# An antibody Fv against Peptidase M4 from Sphingomonas

Target, possibly one domain of the protein: MKPHILLPLLALSGALLPTAASAAPKPKLTMAQARAIALKRAPGAIKDAEYEHEGRGWRFSFDILQGKRIHEIGVDAMTGAIVEDKYEALDSKD

Starting Fv: VH: QVQLVQSGAEVKKPGASVKVSCKASGYNFTRKAMHWVRQAPGQGLEYMGWIAPSSGGTNYAQKFQGRVTMTRDTSISTVYMEVRRLRSDDTAVYYCATSIGLHMVWGQGTLVTVSS VL: DIVMTQSPSSLSASVGDRVTITCRASQNVSNLLHWYQHEPGKAPKLLIYAADSLAGGVTSRFSGSGSGTDFTLTISTLQPEDFATYYCLQKYSTLLTFGGGTKVDIK

Co-folded model of the target and the binder:
């Protein structure tokens, strides 16, 4: 079994204590601050937001409607750096 | 395409634990948080918390802090949600869900019945 | 946790009625408020996302409005298939929260 880097893994045998879950860290940025950063980079209408972990860090992820495309902006939750900036089409028929 | 398939119904006694699995397919499992939501009979939807599969990091609603543990196995794209020290008011249908685009995709639900 | 207060908790209405359901957040959630329809035995169905945007495949009888703390879901002309429980969900916080739900029953 591969070890995970976050928590001690208690094994399969015996009366083992439950593995403590690693809490997600509290963001240093507020949602309002992260939202402002995302909208400056990609002006449009925010349609969804999530706090998530991907790659090397924790981020606020925004789906921003610009015309007929969703612009996905990730803002690092601790630094405010843009860590994702890509487009997805809604649907060419729309 | 995106599917969340949960483990089957369970009957438990008070004081026991239950562990529900949720196997994901059709998307990048490690990119999206997995949320857990339950509904007791005659009650509304109750948010329990989420796990980030890439890190194993969790965030639990205050009501469940200390009794719920979420884990994952990235090799089989599966998350697990365990409730300990079960009480009769933990009887509910438990759902996993994830955000895909602008929508939530939900598992089929797992009925957990806690009775003496 | 952000508390979402839904009103009313239940209502009785006839086919053809206009139905209005409100949701109030304990703090500003911007437009990150979503509305779900839930029938027993089925997965919740997204109706409205981002306060006022109609989800794909959802009839235009549903509409949403509001921003900040006060939000409204409207069913313009109630149909037999609309008898269900409706939930608001905020996605502003790192923890999601649902409103308590509004059960819409046939009169």
């Amino acid at each position: 079994m591969k070890p995970h880097i976050l928590l001690p893994l208690l094994a399969l045998s015996g009366a083992l204590l439950p593995t403590a879950a690693s809490a997600a860290p509290k963001p240093k940025l507020t949602m309002a601050q992260a939202r402002a950063i995302a909208l400056k980079r990609a002006p449009g209408a925010i349609k969804d937001a999530e706090y998530e972990h991907e790659g090397r860090g924790w981020r606020f992820s925004f789906d921003i409607l610009q015309g007929k495309r969703i612009h996905e902006i990730g803002v690092d939750a601790m630094t405010g750096a843009i860590v994702e900036d890509k487009y997805e089409a809604l649907d060419s028929k729309d | 395409q995106v599917q969340l398939v949960q483990s089957g119904a369970e009957v438990k006694k008070p004081g026991a634990s239950v562990k529900v699995s949720c196997k994901a397919s059709g998307y990048n499992f490690t990119r999206k948080a997995m949320h857990w939501v339950r509904q007791a009979p005659g009650q509304g939807l109750e948010y329990m918390g989420w796990i980030a599969p890439s890190s194993g990091g969790t965030n639990y609603a205050q009501k469940f802090q200390g009794r719920v543990t979420m884990t994952r196995d990235t090799s089989i794209s599966t998350v697990y949600m365990e409730v300990r020290r079960l009480r009769s008011d933990d009887t509910a249908v438990y759902y996993c869900a994830t955000s895909i685009g602008l929508h939530m995709v939900w598992g089929q639900g797992t009925l957990v019945t806690v009775s003496s | 946790d952000i508390v979402m207060t839904q009103s009313p908790s239940s209502l009785s209405a006839s086919v053809g009625d206009r139905v209005t359901i409100t949701c109030r957040a304990s703090q500003n959630v911007s437009n990150l408020l979503h509305w779900y329809q839930h029938e027993p035995g089925k997965a919740p169905k997204l109706l409205i996302y981002a306060a006022d945007s109609l989800a794909g495949g959802v009839t235009s009888r549903f509409s949403g409005s509001g921003s900040g703390t006060d939000f409204t879901l409207t069913i313009s002309t109630l149909q037999p298939e609309d008898f269900a429980t409706y939930y608001c969900l905020q996605k502003y916080s790192t923890l999601l929260t649902f409103g308590g739900g509004t059960k819409v029953d046939i009169k």

All structures and binding outcomes here are computed, and none is measured. Binder residues carry H: for the heavy chain or L: for the light chain, while target residues have no prefix. Numbering is sequential along each chain.

The site centres on an acidic strand of the target. The light chain gathers around K47, pairs L:K91 with D48 and E50, and covers the helical residue M31 with L:L32 and L:Y92. In the heavy chain, H:W50 rests against A24, Y51 and W58, and the CDR-H2 backbone hydrogen-bonds to the loop at S22 and A24. Each trial modifies the baseline, the best design so far.

## Trial 1: H:L102I and L:S30A

Introducing H:L102I and L:S30A raises predicted affinity. In CDR-H3, the leucine lies against K47, whereas isoleucine only grazes D48 and L90. In CDR-L1, serine and alanine both just reach R35. These faint contacts do not explain the gain. Both substitutions enter the baseline.

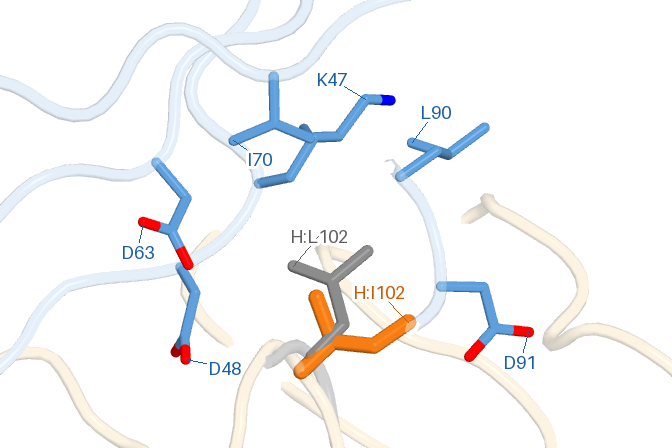
H:L102I is shown with K47, D48 and L90, with the old side chain gray, the new one orange and target residues blue. In every panel, a dashed line is a polar contact in that particular model; some don't hold up in repeat predictions, and the text doesn't count them.

## Trial 2: H:I100R and L:T94Y

The H:I100R and L:T94Y variant is modelled as a poorer binder. The CDR-H3 arginine settles against S92, where isoleucine only brushes S92 and D94. In CDR-L3, tyrosine meets the same P27 and Y51 as threonine. Added bulk without a new polar bond may be the cost, and the baseline stands.

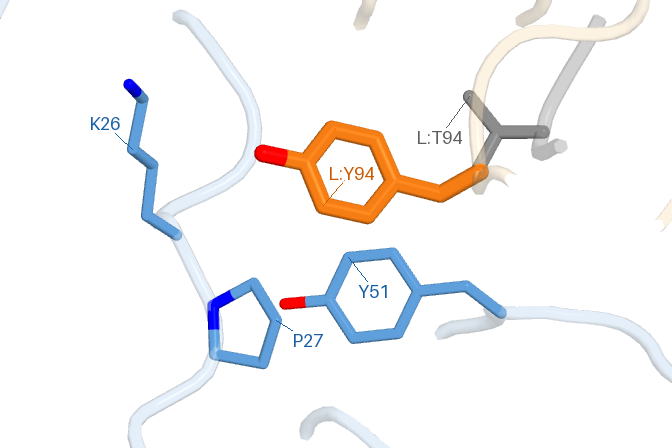
L:T94Y is shown with K26, P27 and Y51.

## Trial 3: H:G57A and L:K91R

With H:G57A and L:K91R, computed affinity falls below the baseline. Alanine firms up glycine's loose approach to A24 and W58, and arginine preserves the CDR-L3 salt bridges to D48 and E50. The contacts offer no clear cause, and neither substitution is kept.

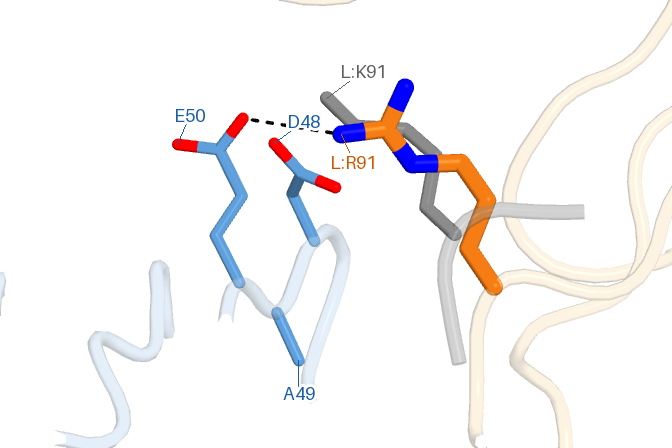
L:K91R is shown with D48, A49 and E50.

## Trial 4: L:A30S, L:N31R and L:Y92I

For predicted binding, L:A30S, L:N31R and L:Y92I are together strongly detrimental, and the variant cannot be placed reliably on the target. In the baseline, L:N31 hydrogen-bonds to the I46 backbone and L:Y92 covers M31. A long arginine may be unable to reproduce asparagine's bond, while L:A30S merely restores the starting serine near R35. All three are discarded.

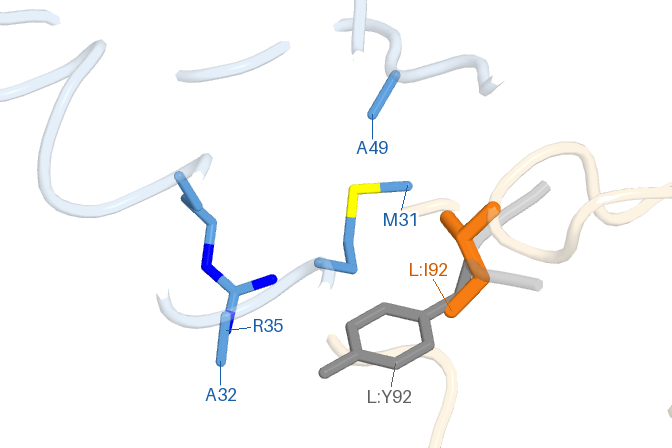
L:Y92I is shown with M31, A32, R35 and A49.

## Trial 5: H:S55D, L:Y49T and L:K91G

Introducing H:S55D, L:Y49T and L:K91G sharply lowers expected affinity and leaves the binding geometry uncertain. The baseline sets H:S55 against H53, framework residue L:Y49 against K47, and L:K91 against D48 and E50. Glycine cannot form those salt bridges, and aspartate brings negative charge toward an acidic surface. Either change could matter, as could the lost ring. The baseline is retained.

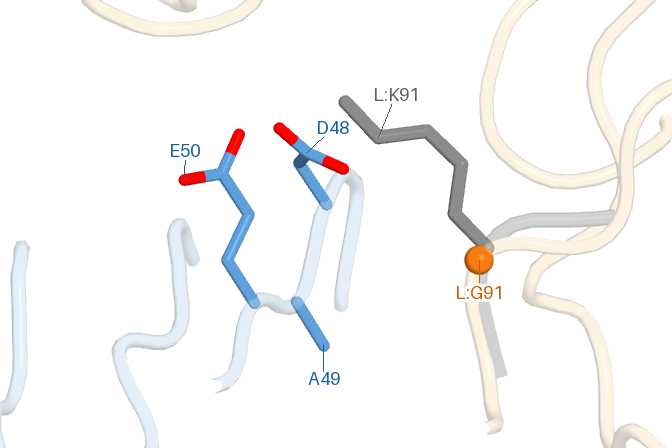
L:K91G is shown with D48, A49 and E50.

## Trial 6: H:S99V and L:Y92Q

The H:S99V and L:Y92Q variant is predicted to be a weaker binder. In CDR-H3, valine replaces serine's hydrogen bond to E50 with nonpolar contact, plausibly leaving the carboxylate short of a partner. Glutamine still meets M31, though without an aromatic face, and L:K91 gains packing against D48. The pair is dropped.

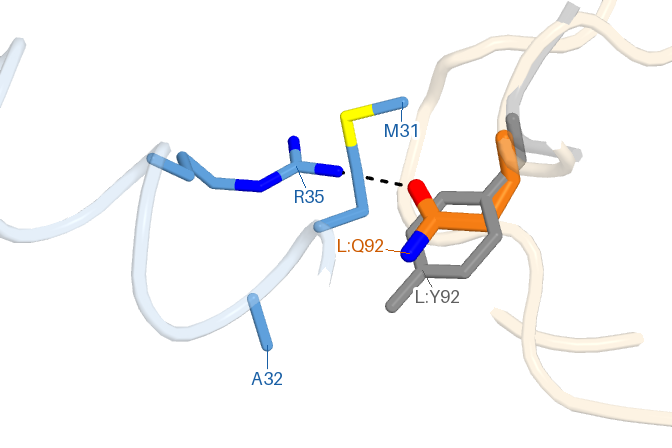
L:Y92Q is shown with M31, A32 and R35.

## Trial 7: L:K91R and L:Y92K

With L:K91R and L:Y92K, computed affinity drops far below the baseline, and no dependable complex emerges. These neighbours normally engage D48, E50 and M31. Since the same arginine keeps its salt bridges in trial 3, suspicion falls on a lysine beside nonpolar M31, or on the adjacent positive charges. Neither substitution advances.

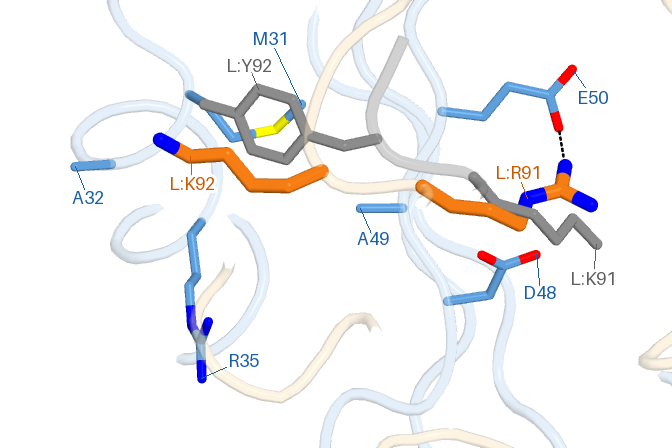
L:K91R and L:Y92K are shown with M31, R35, D48 and E50.

## Trial 8: H:A52L and H:I102L

For modelled binding, H:A52L with H:I102L is severely detrimental, leaving the Fv's position unresolved. H:I102L returns to the starting leucine where isoleucine only skims D48 and L90. H:A52 sits directly against W58, so crowding by the larger leucine is the likelier cause, although it is not tested alone. Both are set aside.

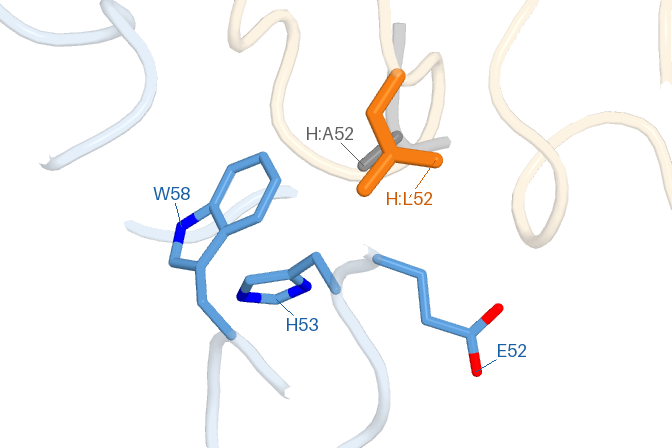
H:A52L is shown with E52, H53 and W58.

## Trial 9: H:G57S, L:Y92P and L:T94R

Introducing H:G57S, L:Y92P and L:T94R greatly lowers predicted affinity, with no trustworthy arrangement of the partners. Beforehand, H:G57 lies loosely near S22, A24 and W58, L:Y92 covers M31, and L:T94 meets P27 and Y51. Proline may distort CDR-L3, and arginine may fit poorly against a largely nonpolar patch. The baseline is unchanged.

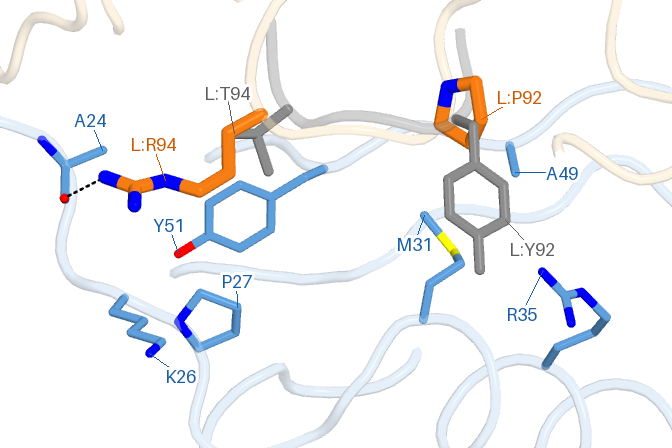
L:T94R and L:Y92P are shown with P27, M31 and Y51.

## Trial 10: L:A30E and L:D52E

The L:A30E and L:D52E variant behaves as a poorer binder in the prediction. L:E30 turns a marginal contact with R35 into packing and a salt bridge, and L:K91 packs against D48. In CDR-L2, L:E52 loses aspartate's slight contact with K47. The new ion pair may not repay the cost of shedding water and ordering two flexible side chains. Neither substitution is kept.

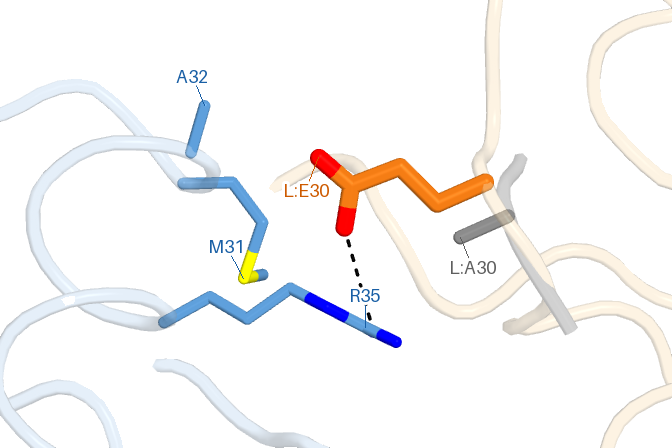
L:A30E is shown with M31, A32 and R35.

## Trial 11: H:R31F and H:T58Y

With H:R31F and H:T58Y, expected affinity roughly matches the baseline. In CDR-H1, phenylalanine keeps contact with E54 but gives up both a salt bridge to E84 and an unfavorable proximity to R59 and K86. Tyrosine preserves the backbone pairing with S22 and A24, trading a further hydrogen bond to S22 for packing along A21, S22 and A23. L:K91 also closes against D48. Gains and losses may cancel, and the baseline stays.

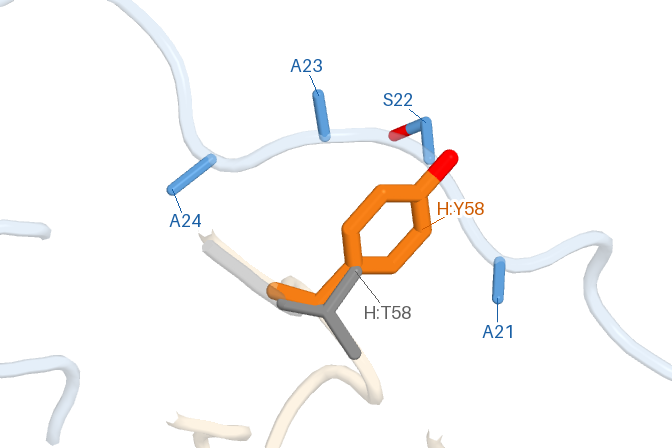
H:T58Y is shown with A21, S22, A23 and A24.

## Trial 12: L:H34R and L:Y92I

For computed binding, L:H34R with L:Y92I is detrimental. The CDR-L1 histidine hardly reaches K47 and D48, whereas arginine forms a salt bridge to D48. Isoleucine still touches M31. It may cover methionine less well than a flat ring, or the arginine may be costly at a carboxylate already paired with L:K91. The pair is discarded.

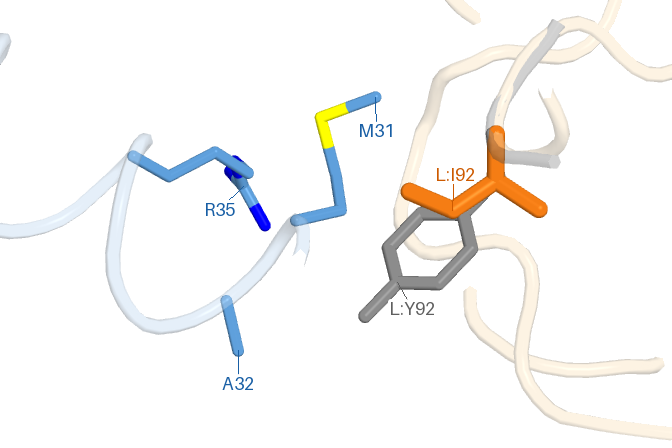
L:Y92I is shown with M31, A32 and R35.

## Trial 13: H:S55A, H:G101R and H:H103A

Introducing H:S55A, H:G101R and H:H103A raises modelled affinity. H:A55 retains serine's contact with H53, suggesting that the hydroxyl is dispensable. H:R101 reaches S92, where glycine only grazes D48 and D63, while H:A103 gives up histidine's hydrogen bond to D91. Both H:I102 and L:K91 gain packing against D48. A better-seated CDR-H3 may outweigh the lost bond, and all three join the baseline.

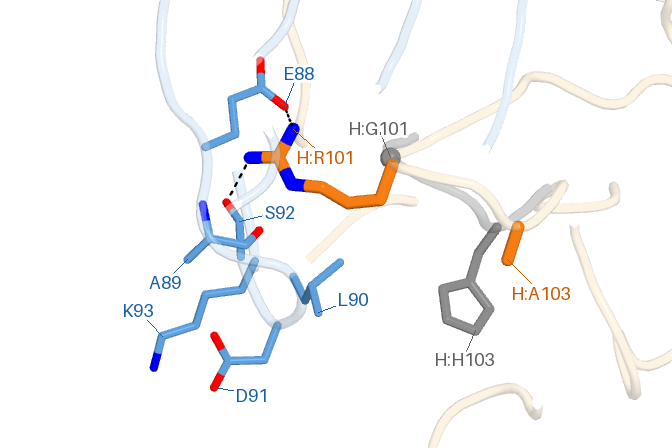
H:G101R and H:H103A are shown with E88, D91, S92 and K93.

## Trial 14: H:S54Y, H:A55L and L:K91W

The H:S54Y, H:A55L and L:K91W variant is predicted to be a much weaker binder, with no reliable bound orientation. In the baseline, H:S54 hydrogen-bonds to H53, H:A55 rests against it, and L:K91 forms a salt bridge with D48. Bulky replacements may crowd H53, and tryptophan cannot supply lysine's charge. None is carried forward.

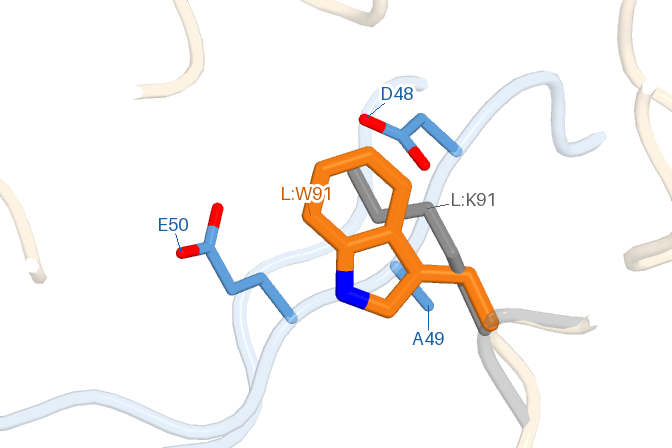
L:K91W is shown with D48, A49 and E50, with the variant superimposed on the earlier design's pose.

## Trial 15: H:G56P and H:M104Q

With H:G56P and H:M104Q, computed affinity rises above the baseline. Glycine only brushes S22, but proline lies against T19 and A21, and its backbone hydrogen-bonds to that of S22. Elsewhere, H:A55 gains W58, H:I102 shifts from D48 to K47 and I70, and L:K91 loses its packing against D48.

Proline may hold CDR-H2 in a shape suited to backbone pairing. Neither H:M104 nor H:Q104 contacts the target consistently, although an indirect contribution remains possible. Both substitutions enter the baseline.

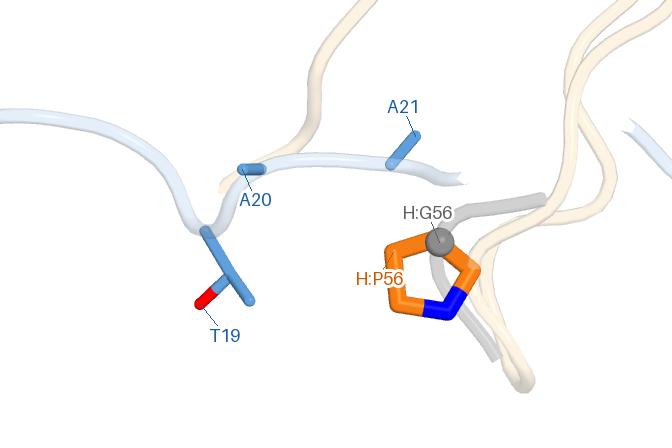
H:G56P is shown with T19, A20 and A21.

## Trial 16: H:G57S and L:H34N

For predicted binding, H:G57S with L:H34N is beneficial. Serine fits against A24 and W58, which glycine only skims, while asparagine relinquishes histidine's faint contacts with K47 and D48. H:R101 gains salt bridges to E72 and E88, and L:A30 settles against R35. H:R31 loses its packing against E54, its bridge to E84 and its proximity to like-charged K86.

Filling the space beside W58 is an incomplete explanation, since alanine does so in trial 3 and this serine also appears in trial 9. The gain may reflect the wider rearrangement, and both substitutions are kept.

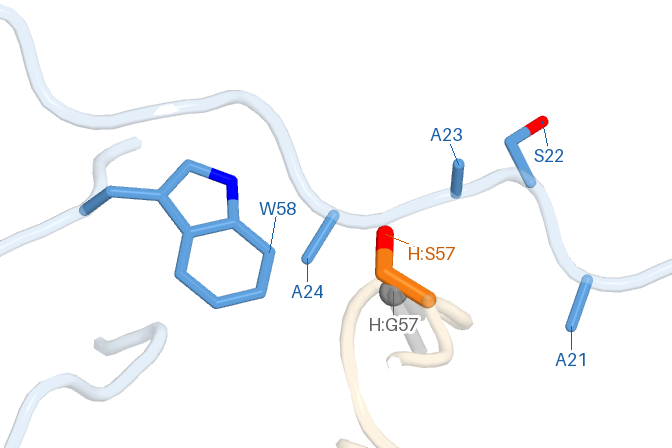
H:G57S is shown with S22, A24 and W58.

## The resulting design

The design from trial 16 is the best overall, with predicted binding far better than the start and a confidently modelled interface. It carries H:S55A, H:G56P, H:G57S, H:G101R, H:L102I, H:H103A, H:M104Q, L:S30A and L:H34N.

Final Fv: VH: QVQLVQSGAEVKKPGASVKVSCKASGYNFTRKAMHWVRQAPGQGLEYMGWIAPSAPSTNYAQKFQGRVTMTRDTSISTVYMEVRRLRSDDTAVYYCATSIRIAQVWGQGTLVTVSS VL: DIVMTQSPSSLSASVGDRVTITCRASQNVANLLNWYQHEPGKAPKLLIYAADSLAGGVTSRFSGSGSGTDFTLTISTLQPEDFATYYCLQKYSTLLTFGGGTKVDIK

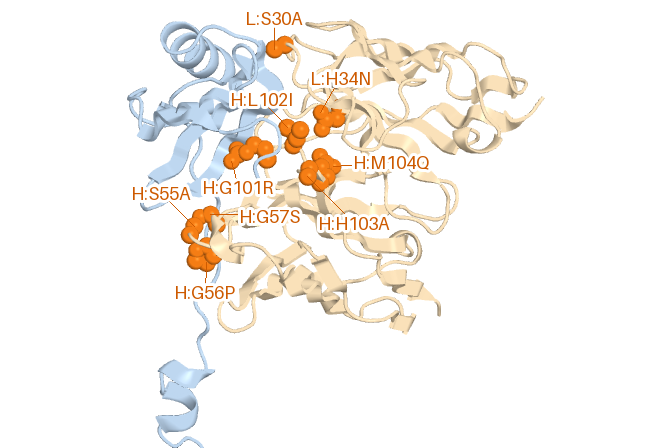
The final complex shows the target in pale blue and the binder in pale orange, with side chains that differ from the start as orange spheres.

## What this target wants from a binder

The predictions favor well-placed positive charges facing the acidic strands: L:K91 at D48 and E50, H:R101 at E72 and E88, H:R31 at E54, and H:K32 at E52. Every variant replacing L:K91 fares worse, even with arginine. Extra salt bridges are no guarantee, as the variants carrying L:A30E and L:H34R show.

In CDR-H2, they favor small side chains at H:A52, H:S54, H:A55 and H:S57 around H53 and W58, with H:P56 and H:T58 pairing their backbones to the target loop. Tyrosine is preferred at L:Y92 over M31, and compact threonine at L:T94 against Y51. L:N31 bonds to the I46 backbone, and L:Y49 lies against K47. H:W50 and L:L32 supply broad nonpolar contact, although neither is varied.

Because all substitutions come in groups, these individual preferences are inferences. Taken together, the predictions argue against adding bulk beside H53 and W58, replacing the hydroxyl of H:S99 with a nonpolar group, and disturbing the lysine and tyrosine of CDR-L3.